# Editing a minibinder against a DUF695 domain-containing protein

The target is a DUF695 domain-containing protein from Sphingomonadaceae.

Target sequence: MGFFDWFKRRVQPPAEAAPPPAPEVLEPDTPWRVGCGDDDVWMIDPEGVRRSVALADLFAIAIEASDTGTAGLDVWWLFYGEDEDLAFSAPLGAAGQAAMVARLSTLPGFRHDRLAEATESSDVDTFVLWQRPFD

Starting binder sequence: MSLYESVKEFFEFAEKELSEEEMEELKEALDEFSEKYDEYMKNRAEMSPEDRKEAAKELNKQALSLIAEIAEKLYEKKQERQ

Predicted complex (target, then binder):
Amino acid sequence: MGFFDWFKRRVQPPAEAAPPPAPEVLEPDTPWRVGCGDDDVWMIDPEGVRRSVALADLFAIAIEASDTGTAGLDVWWLFYGEDEDLAFSAPLGAAGQAAMVARLSTLPGFRHDRLAEATESSDVDTFVLWQRPFD
Amino acid sequence: MSLYESVKEFFEFAEKELSEEEMEELKEALDEFSEKYDEYMKNRAEMSPEDRKEAAKELNKQALSLIAEIAEKLYEKKQERQ
């Protein structure tokens, strides 16, 4: 059982590993970073600005799908904080996204079915993935 | 970091949480994504800008679908523990 072996083969560059980036649409160097620690969820934008929401203040998490046309389907994480206000957004594919999603997916009531719907949508829409239960 | 690297990170995280059987169920989808990504990277220099955009769109959708599948399995594992 060697999915690590096939994974490593798929990821490895050719023997003449030239750097893959030229000015390209699919693999831009994306300076967006995201994460979720013990107590907060955060992002760092391309300008280096950090924004965060304490998990205790997090009101809702959503995905917004847009068809702006510059690179096809644009998909954004939306994080709503205090007073139900949008605290920040970050593009799907930001560095650190996998660990962030893994952490957030354990929140009681997180809607995995809505995340799947967002990945299949071709229309502009917003998919609420989680909303704070009433205390 | 690219969306491909995000899928890689998520898969490595899932391996720590999911059983070998559960990871095997994800294998076909991950193999398919990896093949299409490798093919795109080998051919992209010869593609028109329009063709690159369309190929990138499809790769992004497949990557997001993998992320959703893995997240769903992690959720199901959590339910079994409760």

No experiment underlies these observations: every structure and every effect on binding is computed.

## Binder helices 1 and 3

The first mutant, p.Lys57Asp/p.Lys78Asp, reverses two charges in helix 3. The starting design has no reliable docking position, so neither lysine has a known partner. The mutant's predicted affinity stays about level, and the starting design remains the incumbent, the best design so far. Asp57 only grazes target Leu73, and Asp78 makes no lasting contact.

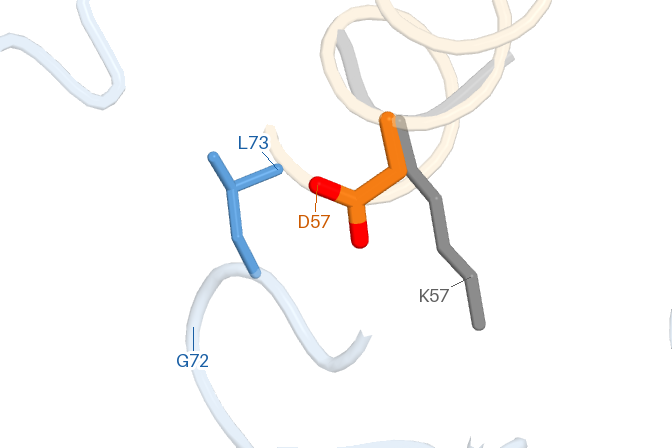
Close-up of p.Lys57Asp near target Gly72 and Leu73, with the old binder laid onto the new pose, the old side chain gray, the new one orange and target residues blue. These views use one predicted model apiece and draw its polar contacts as dashes; a bond that most other predictions lack is treated as absent in the text.

Next, p.Lys53Glu reverses another helix 3 charge, again with no known contacts. The predicted strength of binding shrinks, and the edit is dropped. The mutant also lacks a reliable pose, so contacts cannot explain the loss.

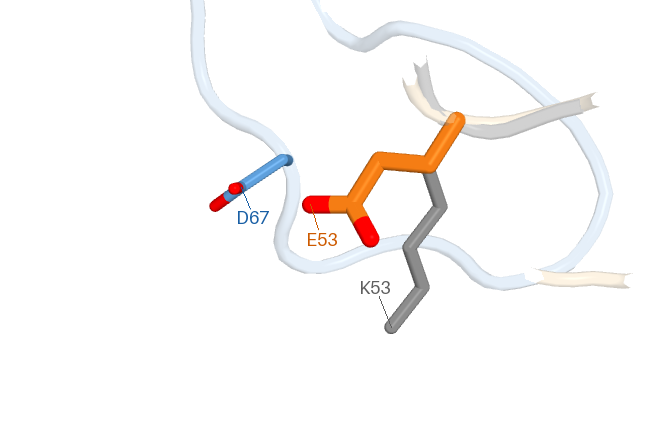
Close-up of p.Lys53Glu near target Asp67, with the old binder laid onto the new pose.

In helix 1, p.Phe13Ala removes an aromatic ring whose partners are unknown. Predicted engagement with the target fades, and Phe13 stays. The docking is still uncertain; the ring may support the binder's own fold.

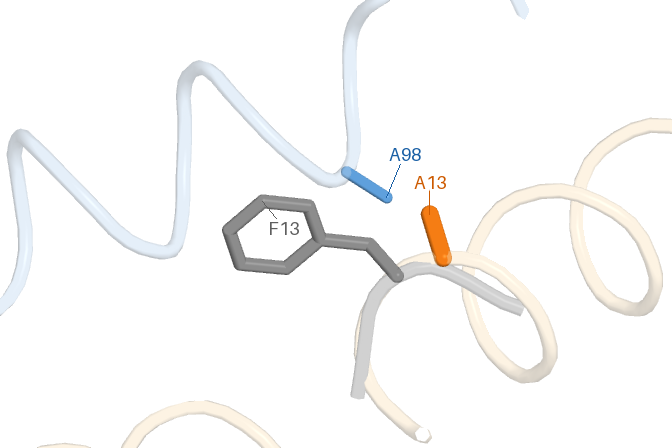
Close-up of p.Phe13Ala near target Ala98, with the old binder laid onto the new pose.

The mutant p.Glu15Ser/p.Lys53Arg changes one residue each in helices 1 and 3, neither with assignable contacts. Engineered into the incumbent, the pair tightens modelled binding and is carried forward. A pose now emerges in which Arg53 forms a salt bridge with target Asp67, while Ser15 has no persistent partner. The bridge plausibly helps position the binder, although the two edits are not separated.

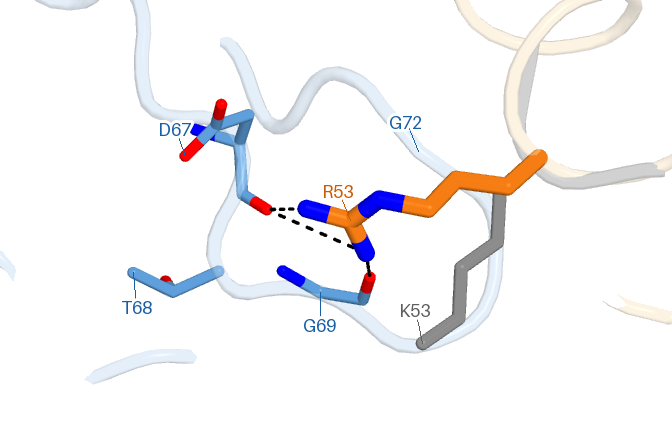
Close-up of p.Lys53Arg with target Asp67, Thr68, Gly69 and Gly72, the old binder laid onto the new pose.

The edit p.Phe10Trp enlarges a helix 1 ring that rests on Ala98 and Val101 in a target helix. It makes for a much worse predicted binder and is discarded. The pose becomes unreliable, perhaps because the larger indole fits poorly against that helix.

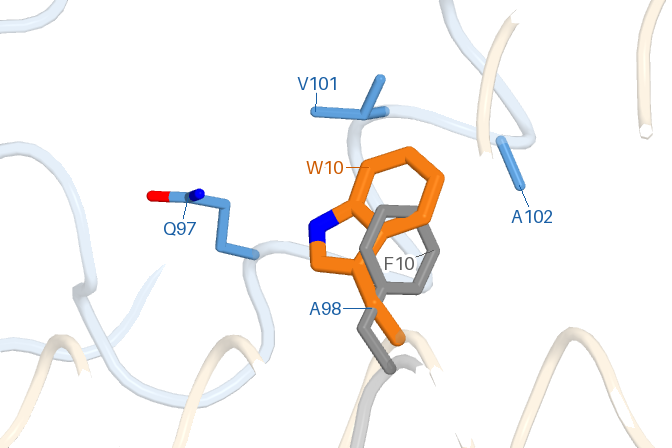
Close-up of p.Phe10Trp with target Gln97, Ala98, Val101 and Ala102.

Three helix 3 edits come together in p.Arg53Asn/p.Asn60Phe/p.Leu64Phe. Arg53 bridges to target Asp67, Asn60 has no regular partner, and Leu64 nestles among target Ile63, Leu92, Leu115, Ala118 and Thr119. The mutant loses much of its predicted affinity, so the incumbent stands. No dependable pose remains. Removing the bridge or crowding the hydrophobic patch could each be responsible.

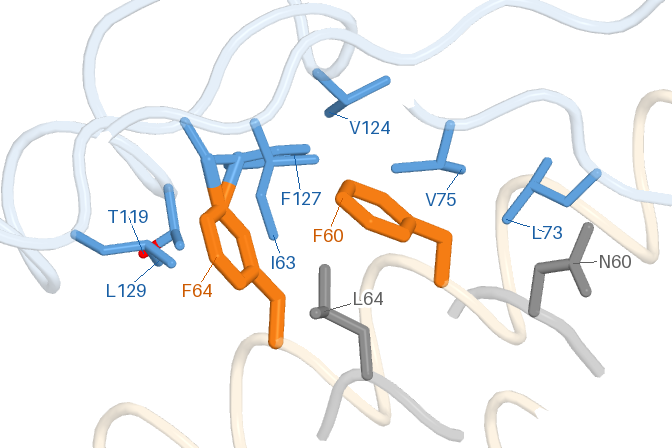
Close-up of p.Leu64Phe and p.Asn60Phe with target residues including Ile63, Leu73, Thr119 and Phe127.

Near the start of helix 1, p.Leu3Lys replaces a leucine lying against target Leu92. Predicted affinity sinks below the incumbent's, and the edit is set aside. The docking becomes uncertain; a charged amine may be hard to accommodate beside that greasy side chain.

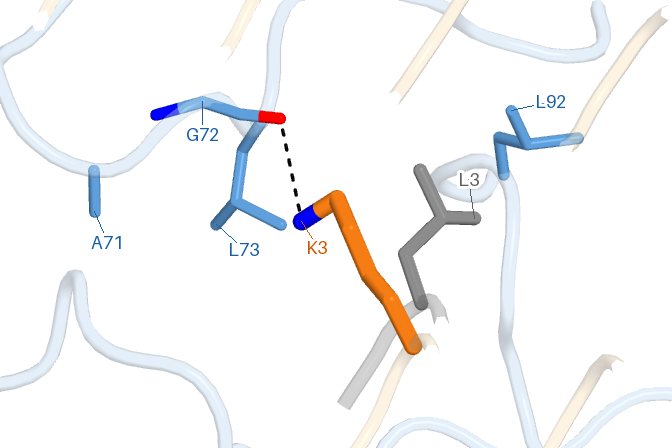
Close-up of p.Leu3Lys with target Ala71, Gly72, Leu73 and Leu92.

The mutant p.Leu3Met/p.Arg53Glu/p.Ala68Leu alters the contact with target Leu92, the bridge to target Asp67 and a helix 3 alanine touching target Leu115. Computed binding strength shrinks sharply, and none of the edits is kept. Without a trustworthy pose, charge reversal at 53 and crowding at 68 are only candidate causes.

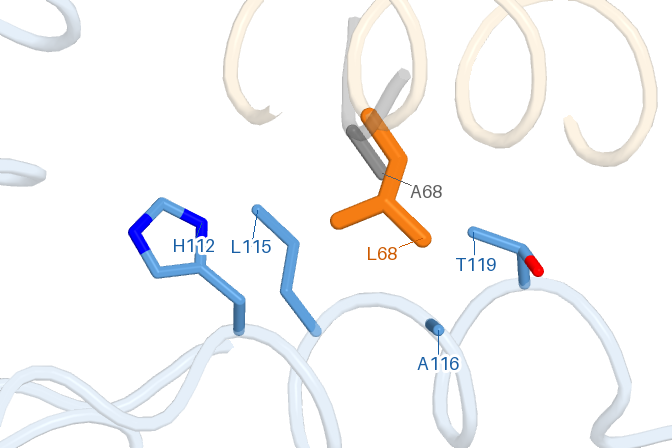
Close-up of p.Ala68Leu with target His112, Leu115, Ala116 and Thr119, the mutant laid onto the earlier design's pose.

The edit p.Ile67Leu moves a side-chain branch in helix 3, where the isoleucine just brushes target Leu92 and Gln97. Modelled engagement fades steeply, and Ile67 is retained. The mutant no longer docks reliably. Such light contacts do not explain so large an effect, though isoleucine's shape may matter within the binder.

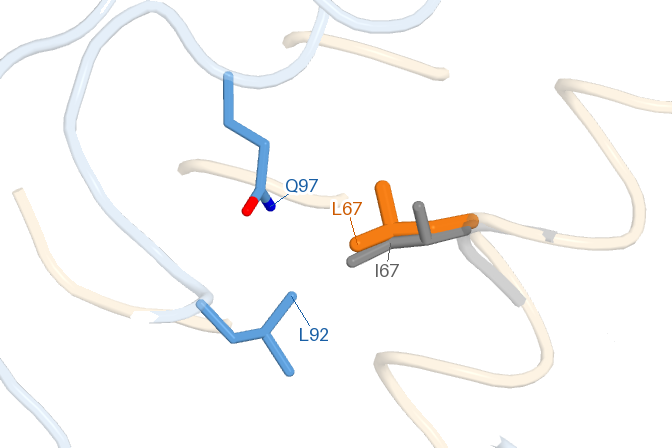
Close-up of p.Ile67Leu with target Leu92 and Gln97.

## The binder's N-terminal end

In the loop before helix 1, p.Ser2Asn replaces a serine with no lasting target contact. The edit tightens predicted binding and joins the incumbent. Asn2 only skims target Gly93, but binder Asn60 gains a hydrogen bond to the backbone of target Gly72. The benefit may therefore be indirect, through a small adjustment in how the binder sits.

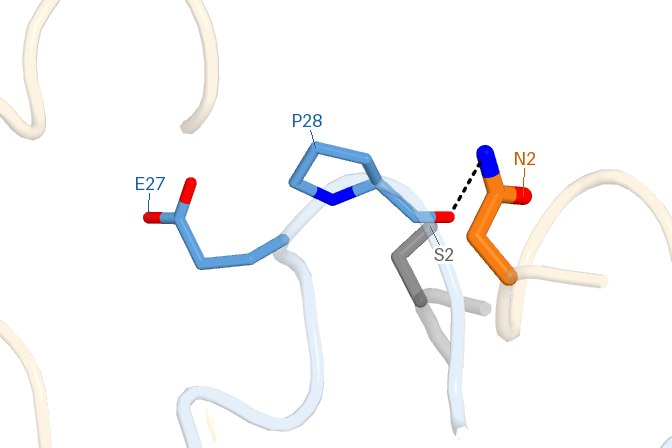
Close-up of p.Ser2Asn with target Glu27 and Pro28.

Next door, p.Leu3Gln changes a leucine that now contacts target Leu26 and Leu92. It makes for a better predicted binder and is adopted. Gln3 lies against target Gly93 and hydrogen-bonds to its backbone and to target Gln97. Unlike lysine, glutamine can both donate and accept hydrogen bonds without carrying a charge, which probably suits this exposed loop.

The pose also shifts. Binder Tyr40 hydrogen-bonds to target Glu27, Lys57 bonds to the backbone of target Leu73, and Arg53 leans on target Glu24. Binder Met1 leaves target Ala95, and Ser6 loses its contacts with target Gly93 and Gln97.

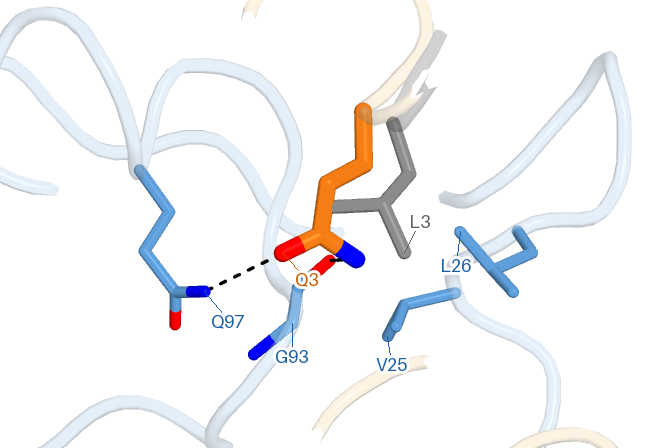
Close-up of p.Leu3Gln with target Val25, Leu26, Gly93 and Gln97, the old binder laid onto the new pose.

## The target's loops and the adjoining helices

The mutant p.Met41Phe/p.Arg52Glu/p.Glu54Gly spans binder helices 2 and 3. Met41 rests on target Pro28, while Arg52 and Glu54 graze target Glu27 and Ala71, respectively. It roughly keeps its predicted affinity, and the incumbent is unchanged. Phe41 scarcely reaches target Leu26, Gly54 still grazes Ala71, and Glu52 brings a like charge near Glu27. Binder Lys57 gains a backbone hydrogen bond to target Gly72, perhaps offsetting the loss of the Tyr40 bond and the Arg53 packing.

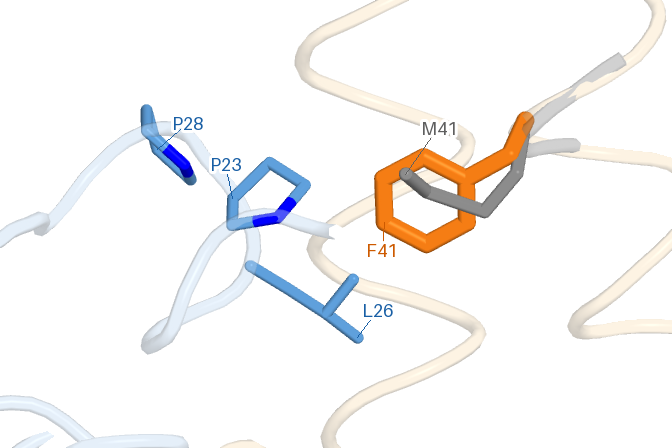
Close-up of p.Met41Phe with target Pro23, Leu26 and Pro28.

In p.Tyr37Phe/p.Arg53Glu/p.Glu54Arg, a helix 2 tyrosine without a steady partner loses its hydroxyl, and two neighbouring charges trade places. Arg53 has been touching target Glu24, and Glu54 brushing target Ala71. Predicted affinity rises above the incumbent's, and all three edits go forward.

Phe37 settles on target Pro28, a natural partner for an aromatic ring. Glu53 and Arg54 both lie against Ala71, and binder Lys57 bonds to the backbone of target Gly72. The added packing may outweigh Glu53's closeness to the negative target Asp74, though no edit is isolated. Glutamate at 53 featured in earlier losses, so its effect probably depends on the pose and its neighbours.

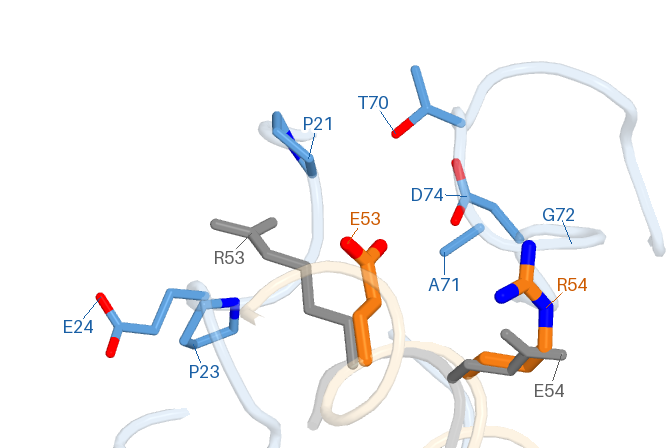
Close-up of p.Arg53Glu and p.Glu54Arg with target residues including Glu24, Thr70, Ala71 and Asp74.

The mutant p.Phe10Leu/p.Glu50Leu/p.Ala68Ser touches three sites. Phe10 now sits on target Ala102, Glu50 in helix 3 skims target Thr70 and Ala71, and Ala68 meets target Leu115. Modelled binding strength shrinks, and the edits are dropped. Leu10 contacts target Ala98 instead, Leu50 packs against Ala71, Ser68 stays on Leu115, and binder Asn2 loses a contact with target Pro28. The missing ring or a hydroxyl beside a hydrophobic residue could account for the decline.

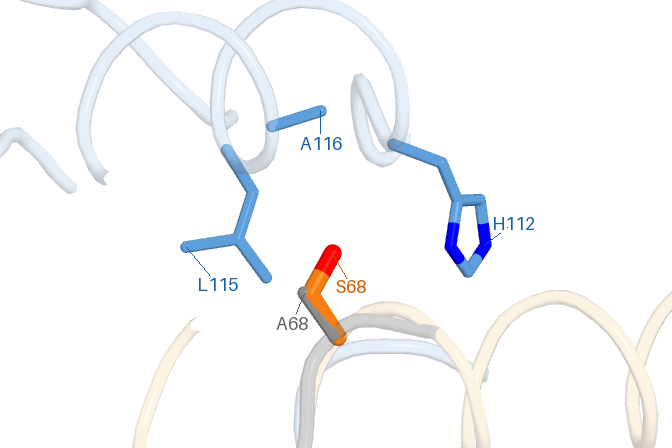
Close-up of p.Ala68Ser with target His112, Leu115 and Ala116.

The edit p.Arg52Trp replaces an arginine in light contact with target Glu24, Val25 and Glu27. Predicted engagement fades markedly, so Arg52 stays. Trp52 hardly reaches Glu27, while binder Asn60 gains packing and a backbone hydrogen bond with target Leu92. These contacts do not explain the loss. Since glutamate here was tolerated alongside other edits, bulk seems a likelier cause than the missing positive charge.

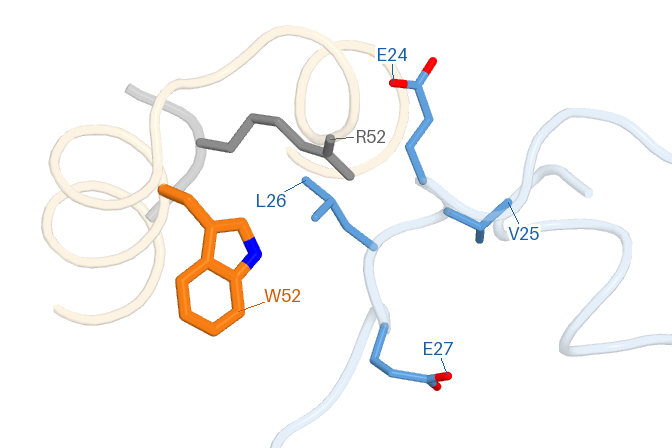
Close-up of p.Arg52Trp with target Glu24, Val25, Leu26 and Glu27.

The pair p.Phe10Trp/p.Glu53Asn alters the ring on target Ala102 and the glutamate lying on target Ala71 near Asp74. Engineered into the incumbent, it loosens computed binding and is not kept. Trp10 covers target Ala98 and Ala102, Asn53 stays on Ala71 without the charge conflict, and binder Ile67 gains contact with target Gln97. The contacts look favorable and leave the decline unexplained. Tryptophan's earlier loss makes it a suspect, but Asn53 may contribute.

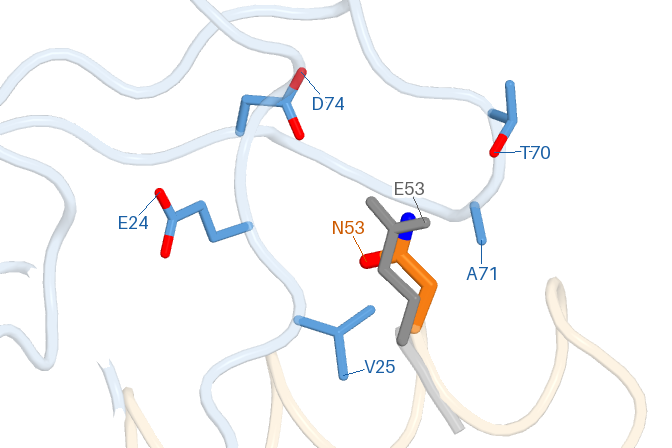
Close-up of p.Glu53Asn with target Glu24, Val25, Thr70, Ala71 and Asp74.

In helix 1, p.Ser6Glu lengthens a side chain that only brushes target Gly96 and Ala98. It makes for a better modelled binder and enters the incumbent. Glu6 lies along target Ala95 and Gly96 and hydrogen-bonds to the backbone of Gly96, Gln97 and Ala98. Binder Gln3 adds a bond to the backbone of target Ala94. A helix's first turn exposes unpaired NH groups, so the carboxylate probably caps the target helix beginning here, which serine seems too short to reach.

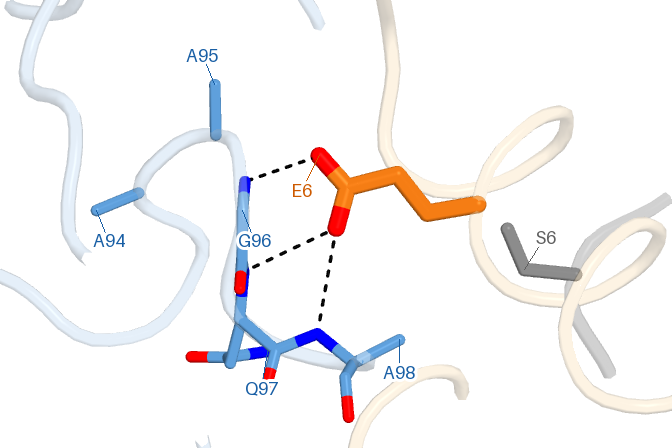
Close-up of p.Ser6Glu with target Ala94, Ala95, Gly96, Gln97 and Ala98.

The mutant p.Glu50Arg/p.Lys61Ala changes two helix 3 residues. Glu50 now rests on target Ala71, while Lys61 lies on target Thr119 and bonds to the backbone of target Ser121. The mutant keeps about the same predicted affinity and is not adopted. Arg50 only skims target Thr70 and Ala71, and Ala61 only skims target Leu92 and Thr119. Binder Glu53 gains a hydrogen bond to Thr70, which may compensate, or the lost contacts may count for little.

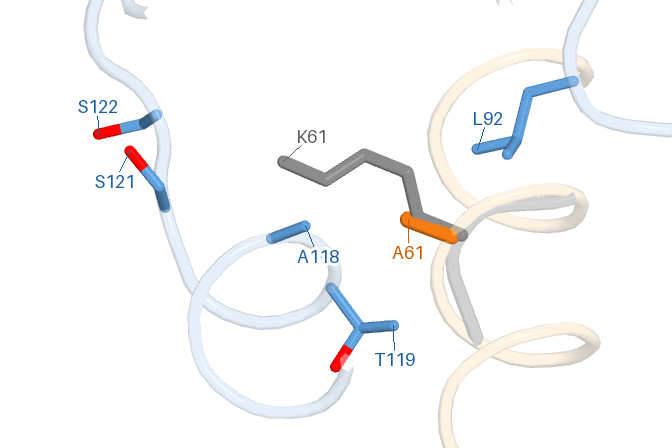
Close-up of p.Lys61Ala with target Leu92, Ala118, Thr119, Ser121 and Ser122.

The pair p.Phe10Tyr/p.Glu50Leu adds a hydroxyl to the ring on target Ala102 and removes the charge beside target Ala71. Predicted affinity rises above the incumbent's, and both edits are kept. Tyr10 and Leu50 retain those partners, while binder Lys57 stops packing against target Leu73. Leucine plausibly suits alanine's methyl group better than glutamate does, and tyrosine preserves the ring's shape. Leu50 also appeared in a losing mutant, however, and neither edit is tested alone.

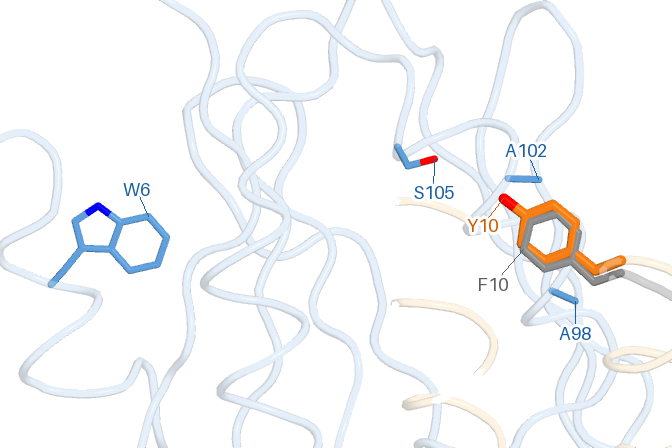
Close-up of p.Phe10Tyr with target Trp6, Ala98, Ala102 and Ser105.

## What the target asks of a binder

This last incumbent is the best design overall, with a confidently modelled interface and far stronger predicted binding than the start.

Final binder sequence: MNQYEEVKEYFEFASKELSEEEMEELKEALDEFSEKFDEYMKNRAEMSPLDRERAAKELNKQALSLIAEIAEKLYEKKQERQ

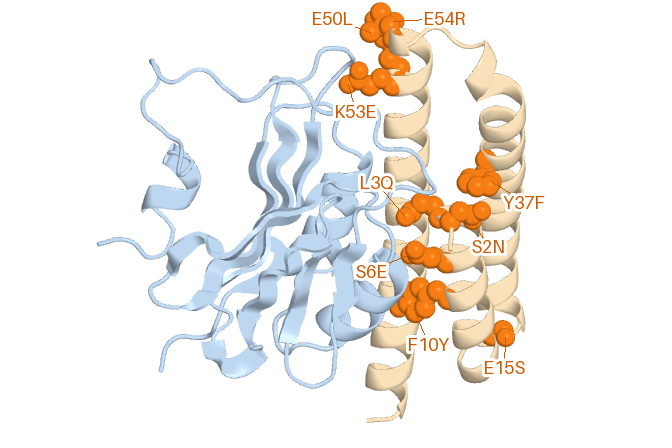
The whole final complex, with the target pale blue, the binder pale orange and side chains that differ from the start as orange spheres.

The predictions favor polar side chains that meet the target's exposed backbone. The clearest cases, each supported by a single edit, are binder Gln3 at target Gly93 and Ala94, and binder Glu6 at target Gly96 to Ala98. Binder Lys57 similarly bonds to the backbone of target Ala71 to Leu73 and forms a salt bridge with Asp74.

They also favor modestly sized hydrophobic residues in the centre. Binder Leu64 meets target Trp77, Leu92, Leu115 and Thr119; Ile67 meets target Ala98 and Val101; and Ala68 meets target Leu115. Position 10 appears to want a single aromatic ring against target Ala102.

Around this centre, binder Asn2 and Phe37 contact target Pro28, while Leu50, Glu53 and Arg54 surround target Ala71. Binder Tyr40 hydrogen-bonds to target Glu27, and Arg44 and Arg52 form salt bridges with it. The preferred charge at 53 appears to depend on context.

The predictions argue against tryptophan at 10 or 52, lysine at 3, alanine at 13 and leucine at 67. Larger residues at 60, 64 and 68 also warrant caution, although they were tried only in combination with other edits.